# Fitting an antibody Fv to a DUF2997 protein

A tryptophan on a β-strand marks this site on the DUF2997 domain-containing protein from Olivibacter. The binder is an antibody Fv. All complexes here are computer models, so every binding outcome is a prediction, not a measurement.

Target: MPSFEIEAIINGIPQKVTVKTEETTDGVPYYVCSIAGEQVSEIRNDIDDTWLQLWGNLDKQSVKSIGEEIEKVHH

Starting Fv: VH: EVQLVQSGAEVKKPGSSVKVSCKASGYTFSNLVIHWVRQAPGQSLEWIGYINTGNGNTDYNQKFKNRATLTVDNPTNTAYMELSSLRSEDTAFYYCVNHRGRSDYWGQGTLVTVSS VL: DIQLTQSPSTLSASVGDRVTITCRASESINEDLILLITWFQQKPGKAPKLLMYALSILASGVPSRFSGSGSGTEFTLTISSLQPDDFATYYCQQDYYFLWSFGQGTKVEVK

The predicted pose of the binder on its target:
Amino acid sequence: MPSFEIEAIINGIPQKVTVKTEETTDGVPYYVCSIAGEQVSEIRNDIDDTWLQLWGNLDKQSVKSIGEEIEKVHH
Amino acid sequence: EVQLVQSGAEVKKPGSSVKVSCKASGYTFSNLVIHWVRQAPGQSLEWIGYINTGNGNTDYNQKFKNRATLTVDNPTNTAYMELSSLRSEDTAFYYCVNHRGRSDYWGQGTLVTVSS
Amino acid sequence: DIQLTQSPSTLSASVGDRVTITCRASESINEDLILLITWFQQKPGKAPKLLMYALSILASGVPSRFSGSGSGTEFTLTISSLQPDDFATYYCQQDYYFLWSFGQGTKVEVK
Repeated sequence: MPSFEIEAIINGIPQKVTVKTEETTDGVPYYVCSIAGEQVSEIRNDIDDTWLQLWGNLDKQSVKSIGEEIEKVHH
Repeated sequence: EVQLVQSGAEVKKPGSSVKVSCKASGYTFSNLVIHWVRQAPGQSLEWIGYINTGNGNTDYNQKFKNRATLTVDNPTNTAYMELSSLRSEDTAFYYCVNHRGRSDYWGQGTLVTVSS
Repeated sequence: DIQLTQSPSTLSASVGDRVTITCRASESINEDLILLITWFQQKPGKAPKLLMYALSILASGVPSRFSGSGSGTEFTLTISSLQPDDFATYYCQQDYYFLWSFGQGTKVEVK
């Protein structure tokens, strides 16, 4: 799947995040997020426009920031 | 690659404190979230709390909030868990844990034995 | 907070069996919160090993005979054909922004 880059606020600091779309074993899509070549999180959009961290080290606000930037790329 | 290496086994008296260290190596990210988990012999896993090594933020399982203290020494990439007012039921293996991507990293565990 | 209860506590099985382990959550304080369940495998004398996370994502190196599913408050781990390496204790875990809770474990042992 294609990867793309966004700028998001991570722990209060603007950072370039590389985002790659992947799927679970049962076909549910999610986003793998890397900073400087290191994977920092995997996130998924929830039905209420919230973003869930599936696995990773980011706080809730950082996850929200990434999700909002992904939504901008969507269209 | 991240490796978590913990300090050695401890034997403690009731009422004392223990401080377990967890040294991270292979570190390529500026901060880690280090969780602490314990397991009494033959028993289930029990979460103690976490610390973010970059900013020092912590939170604790309410059961441990008044007795556990999580700290970090960034120059040595070492996290610490201190448990005070030890009781016999605190006898357990203590683990530090970090997860990154599709993997997790567990320390080898530190047996803390509390007996008179 | 959320309590996780696993069933069964102990399961006797033979190589080749289909094994299903259930993790049930108490009701969430926040009804908008979708529960994401992680599964760990632990063998005697060793630290737990990540098996599966976010309900159904396999950890690196975990064979495809392991699968997970669930929704609401009930979640399952399935081993489609049990292998000798799979005799172990399995724990479910919930992670909500670094706040963790564990199920009590399910021991899978030789019949």

Numbering runs sequentially along each chain. Binder residues are marked VH or VL, and unmarked residues, such as that tryptophan, Trp55, belong to the target. Each candidate is compared with the parent, the best design so far.

## Candidate 1

Problem: What does VL I34N + Y97G + F98L do to CDR-L1 and CDR-L3?

Solution: The predicted effect is neutral, and the parent stays. VL Tyr97 hydrogen-bonds to the Trp51 backbone and lies against Asp59 and Lys60, while VL Phe98 covers Asn57 through Asp59. The glycine and asparagine make no lasting contact, and the leucine only grazes Asn57, suggesting that these aromatic contacts are dispensable.

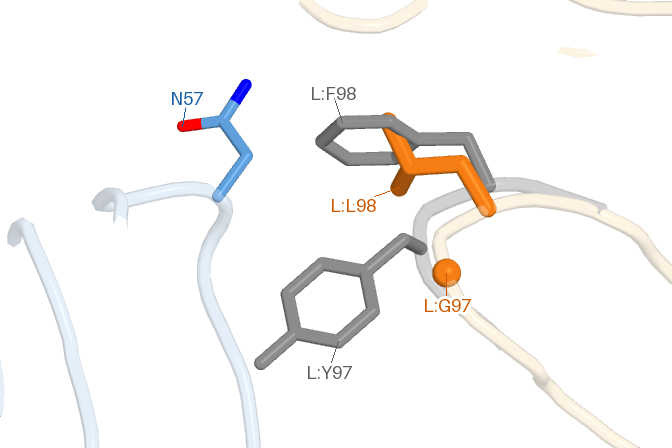
VL Y97G + F98L near Asn57, with the old binder laid onto the new pose, old side chains gray, new ones orange and target residues blue. These views use one predicted model apiece and draw its polar contacts as dashes; the discussion ignores those that don't recur across predictions.

## Candidate 2

Problem: How does VH F29G + G101S, in CDR-H1 and CDR-H3, fare?

Solution: Its predicted effect is negative, with no reliable placement on the target. In the parent, VH Phe29 rests on Val40, and the backbones of VH Phe29 and VH Gly101 bond to Glu38 and Trp55, respectively. Losing the hydrophobic ring may hurt, but neither edit is isolated.

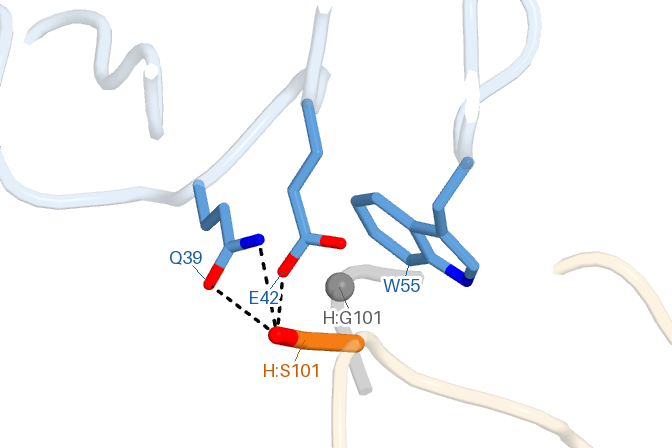
VH G101S near Gln39, Glu42 and Trp55.

## Candidate 3

Problem: What follows from VL Y53Q + I57L, in the framework and CDR-L2?

Solution: The predicted effect is negative, and the complex becomes uncertain. The parent's VL Tyr53 hydrogen-bonds to Glu42 and touches Trp55, while VL Ile57 meets Thr24 and Tyr30. Glutamine removes a ring and leucine moves a branch point, and either could disturb the fit.

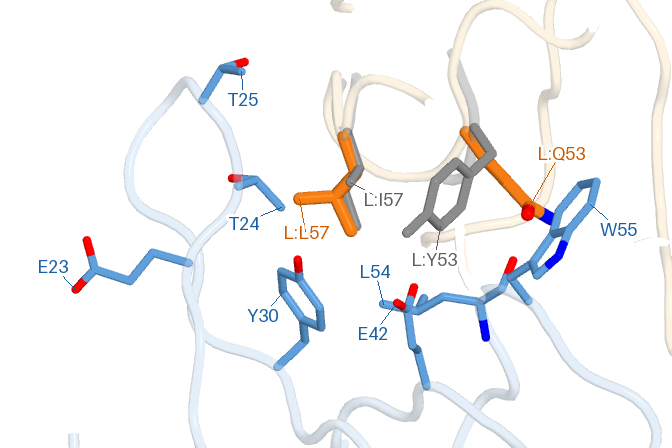
VL Y53Q + I57L laid onto the parent's pose, near Thr24, Tyr30, Glu42 and Trp55.

## Candidate 4

Problem: What happens with VH S103I + VL L36D, in CDR-H3 and CDR-L1?

Solution: The pair has a negative predicted effect and leaves the binding mode unresolved. In the parent, the VH Ser103 backbone bonds to Trp55 and VL Leu36 lies against Leu54. A carboxylate beside that leucine is plausibly costly, though the bulkier isoleucine may also contribute.

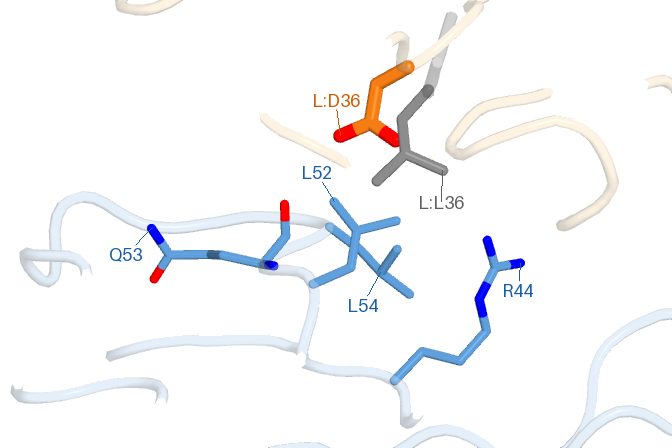
VL L36D near Arg44, Leu52 and Leu54.

## Candidate 5

Problem: What does the framework edit VL Y53P do alone?

Solution: The predicted effect is neutral. Proline gives up the hydrogen bond to Glu42 but still touches Trp55, and VL Tyr97 gains contact with Gln53. Nonpolar contact with the tryptophan may matter more here than the hydroxyl.

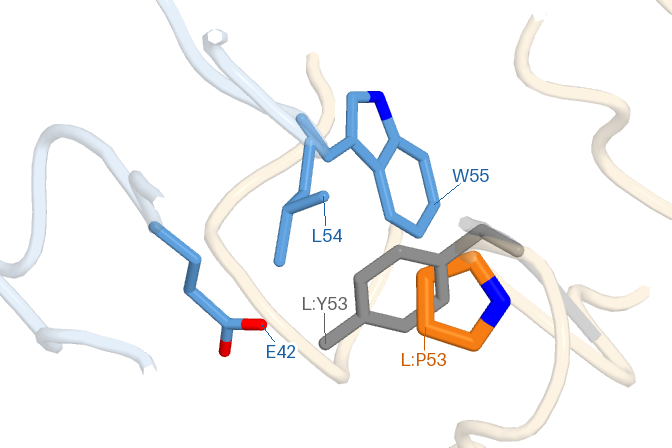
VL Y53P near Glu42, Leu54 and Trp55.

## Candidate 6

Problem: How does VL I34F + I57D, in CDR-L1 and CDR-L2, compare?

Solution: The predicted effect is negative, without a dependable model of the complex. The parent's VL Ile34 only brushes Asp46 and Leu52, whereas VL Ile57 sits against Thr24 and Tyr30. Aspartate may suit that uncharged patch poorly, but the added phenylalanine could also be responsible.

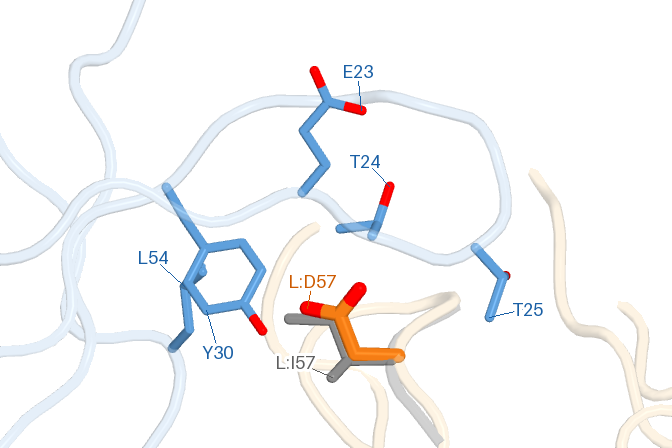
VL I57D laid onto the parent's pose, near Thr24, Thr25 and Tyr30.

## Candidate 7

Problem: What comes of VH R102Y in CDR-H3?

Solution: The prediction is essentially unchanged. The arginine only skims Glu22, Gln39, Glu42 and Trp55, and tyrosine settles against Glu42. Despite the nearby acids, positive charge seems unnecessary here.

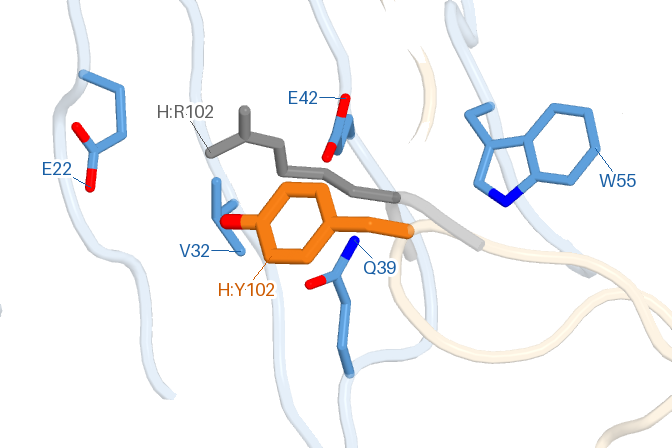
VH R102Y near Glu22, Gln39, Glu42 and Trp55.

## Candidate 8

Problem: How does CDR-H3 respond to VH H99Y + S103I?

Solution: Together they have a negative predicted effect, and no clear placement emerges. The parent meets Trp55 through the VH His99 ring and the VH Ser103 backbone. Enlarging both residues may crowd it. VH S103I also appears in candidate 4, making it a suspect, though it is never tested alone.

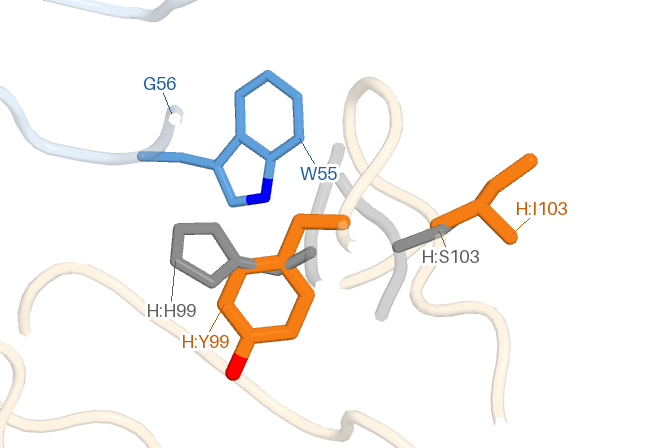
VH H99Y + S103I near Trp55 and Gly56.

## Candidate 9

Problem: What does VH G101R do to the same loop?

Solution: The predicted effect is negative, and the docking becomes uncertain. VH Gly101 bonds to Trp55 through its backbone. Arginine may disturb that geometry or add unwelcome charge between two existing arginines.

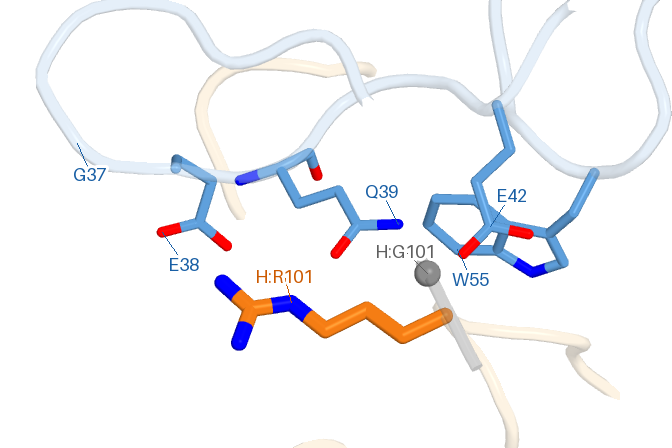
VH G101R near Glu38, Gln39, Glu42 and Trp55.

## Candidate 10

Problem: What about VH G101Y + VL L36H, in CDR-H3 and CDR-L1?

Solution: This has a negative predicted effect, with no trustworthy complex. A rigid ring replaces the glycine that bonds to Trp55, and a polar ring replaces the leucine against Leu54. Either could spoil the fit along this strand.

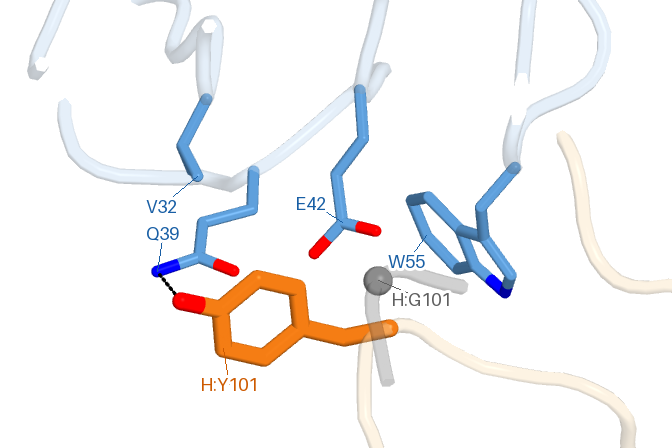
VH G101Y near Val32, Gln39, Glu42 and Trp55.

## Candidate 11

Problem: What results from VH N98F + VL L36F, also in CDR-H3 and CDR-L1?

Solution: Here the predicted effect is neutral. VH Phe98 loses the asparagine's faint contact with Asn57, and VL Phe36 meets Leu52 instead of Leu54. VH Asn31 gains a hydrogen bond to Asn11, while VL Ile57 leaves Thr24. Alongside candidates 4 and 10, this suggests that VL position 36 prefers a hydrophobic side chain.

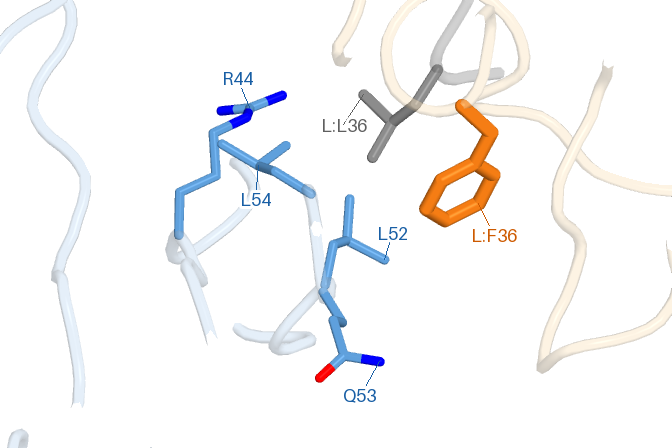
VL L36F near Arg44, Leu52 and Leu54.

## Candidate 12

Problem: How does VH G101Q + VL Y97F, in the two CDR3 loops, fare?

Solution: The predicted effect is negligible. VH Gln101 trades the backbone bond to Trp55 for contact with Gln39, so glycine is not obligatory. VL Phe97 loses the bond to Trp51 but adds Gln53 and Val63 to its contacts with Asp59 and Lys60. These gains and losses may cancel.

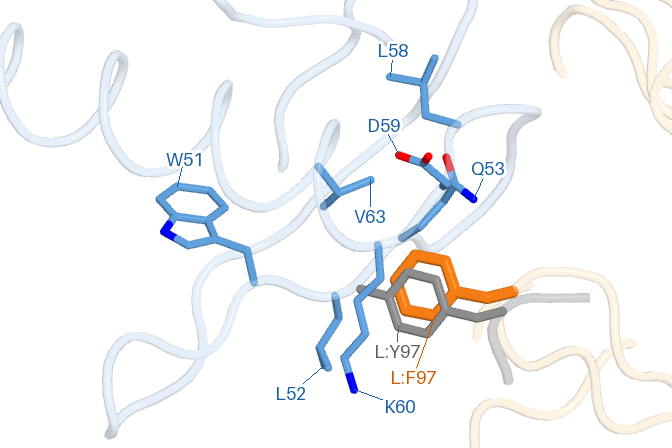
VL Y97F near Trp51, Gln53, Asp59, Lys60 and Val63.

## Candidate 13

Problem: What does VL Y97H do in CDR-L3?

Solution: The predicted effect is neutral. Histidine holds none of the tyrosine's contacts with Trp51, Asp59 and Lys60. As in candidates 1 and 12, VH Arg100 also stops resting against Glu38. Neither set of contacts appears decisive.

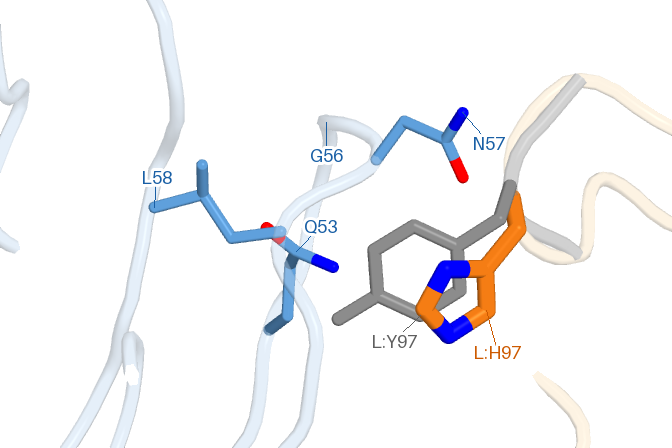
VL Y97H near Gln53, Asn57 and Leu58, with the old binder laid onto the new pose.

## Candidate 14

Problem: What follows from VL S56N in CDR-L2?

Solution: The predicted effect is positive, and this becomes the parent. The local contacts do not explain it: serine hydrogen-bonds to Thr25 and Asp26, while asparagine merely brushes Asp26. Elsewhere, VH Leu32 gains contact with Asn57, the VH Val33 backbone bonds to it, and VH Arg100 eases off Glu38 but keeps its salt bridge. A shift in seating may be the benefit.

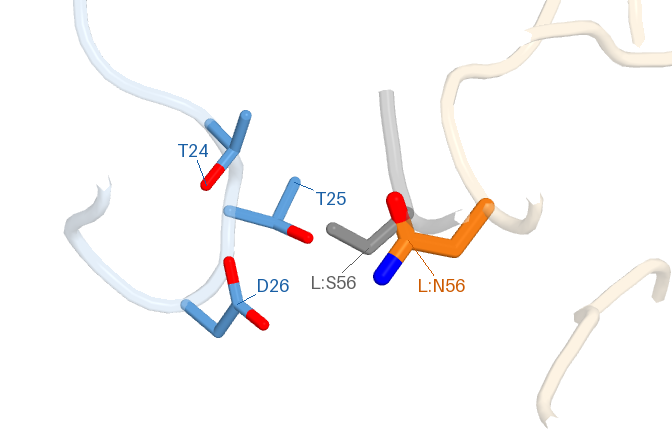
VL S56N near Thr24, Thr25 and Asp26.

## Candidate 15

Problem: How does CDR-H3 take VH S103F?

Solution: The predicted effect is strongly negative, leaving no credible placement. In this parent, VH Ser103 has only marginal contact with Trp55, so lost contact explains little. The large ring may instead distort the loop in its present sequence.

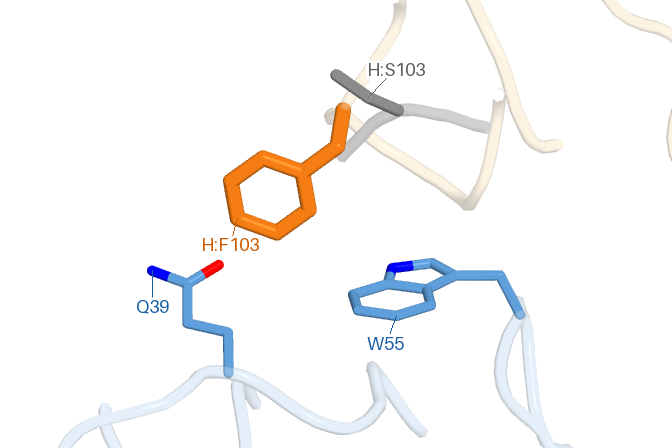
VH S103F near Gln39 and Trp55.

## Candidate 16

Problem: What happens when CDR-H3 receives VH H99R + R100N?

Solution: A strongly positive predicted effect makes this the new parent. VH Arg99 keeps the histidine's contact with Trp55 but not its backbone bond to Asn57. VH Asn100 gives up the salt bridge to Glu38 and forms a backbone bond to Trp55.

VH Gly101 and VH Arg102 now engage Gln39, VH Asp104 meets Trp55, and VH Leu32 and VH Val33 release Asn57. The loop seems to seat better, perhaps helped by arginine's affinity for aromatic rings, but neither edit earns the credit alone.

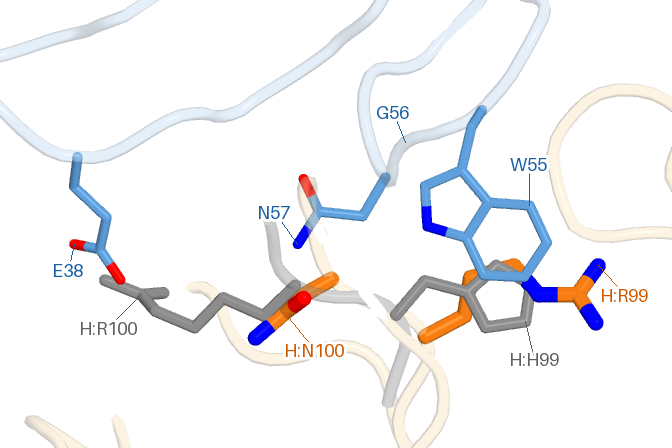
VH H99R + R100N near Glu38, Trp55 and Asn57.

## Candidate 17

Problem: What does VH N31P + VH S103F + VL L33G do across CDR-H1, CDR-H3 and CDR-L1?

Solution: The predicted effect is positive, and all three edits carry forward. Their own contacts are faint: VH Pro31 grazes Asn11 rather than Asn57, VH Phe103 skims Trp55 as serine did, and VL Gly33 newly brushes Asp46 and Leu52.

VL Glu31 and VL Asp32 gain salt bridges to Lys60, VL Tyr97 reaches Gln53, and VL Ile34 leaves Asp46. Glycine's flexibility may let CDR-L1 turn its acids toward the lysine. The phenylalanine that hurts in candidate 15 is tolerated here, perhaps because CDR-H3 has changed.

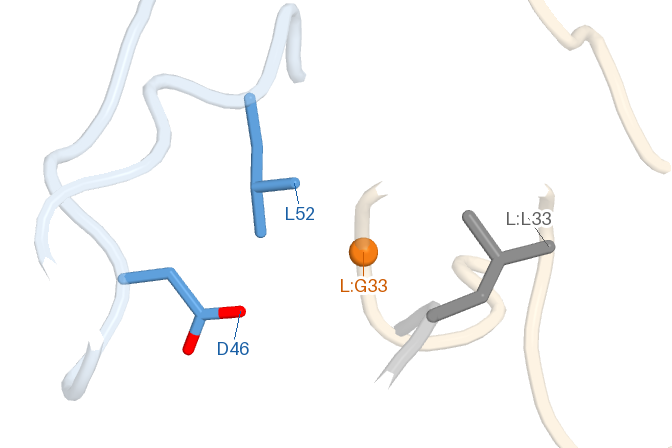
VL L33G near Asp46 and Leu52.

## Candidate 18

Problem: How does VH F103L + VL A54K, in CDR-H3 and CDR-L2, compare?

Solution: Its predicted effect is strongly negative, and the binding mode is unresolved. The parent's VH Phe103 only grazes Trp55, while VL Ala54 sits against the target's Leu54. A long, charged lysine probably fits there poorly, though the leucine edit may also disturb CDR-H3.

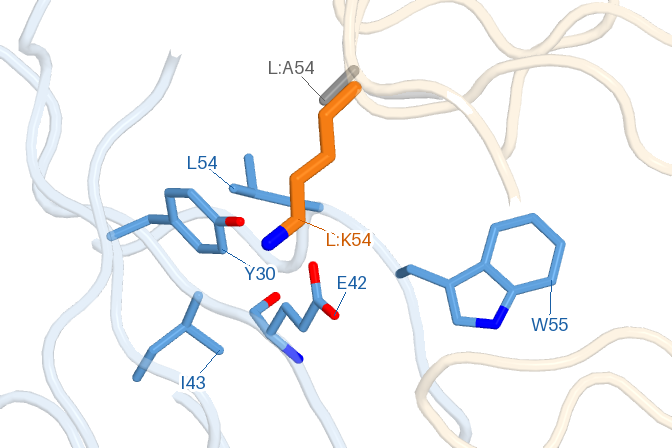
VL A54K laid onto the parent's pose, near Tyr30, Glu42, Leu54 and Trp55.

## What the target wants

Candidate 17 is the best overall, with a confidently modelled interface and much better predicted binding than the start. It carries VH N31P + H99R + R100N + S103F and VL L33G + S56N.

Final Fv: VH: EVQLVQSGAEVKKPGSSVKVSCKASGYTFSPLVIHWVRQAPGQSLEWIGYINTGNGNTDYNQKFKNRATLTVDNPTNTAYMELSSLRSEDTAFYYCVNRNGRFDYWGQGTLVTVSS VL: DIQLTQSPSTLSASVGDRVTITCRASESINEDGILLITWFQQKPGKAPKLLMYALNILASGVPSRFSGSGSGTEFTLTISSLQPDDFATYYCQQDYYFLWSFGQGTKVEVK

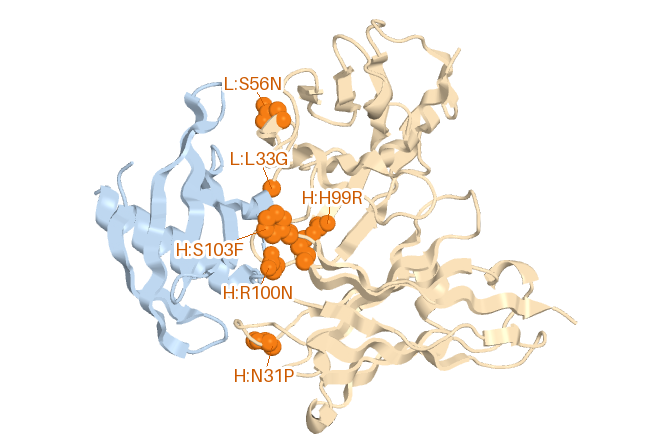
The final complex, with the target pale blue, the binder pale orange and side chains that differ from the start as orange spheres.

The predictions favor surrounding Trp55. VH Arg99, VH Asp104, VL Leu50 and VL Tyr53 lie against it, while the VH Asn100 backbone bonds to it and VH Gly101 and VH Arg102 bond to Gln39.

Around that core, the favored designs keep nonpolar side chains against uncharged surface: VH Phe29 at Ile35 and Val40, VL Leu36 and a small VL Ala54 at Leu54, and VL Ile57 at Thr24. These preferences rest on combined edits and remain tentative. Acidic VL Glu31 and VL Asp32 complement Lys60, whereas VL position 97 accepts varied side chains and the salt bridge to Glu38 appears expendable.

The predictions discourage arginine at VH position 101 and, less certainly, charge at VL positions 36, 54 and 57. Bulk at VH position 103 is risky, with phenylalanine tolerated only alongside the other late edits.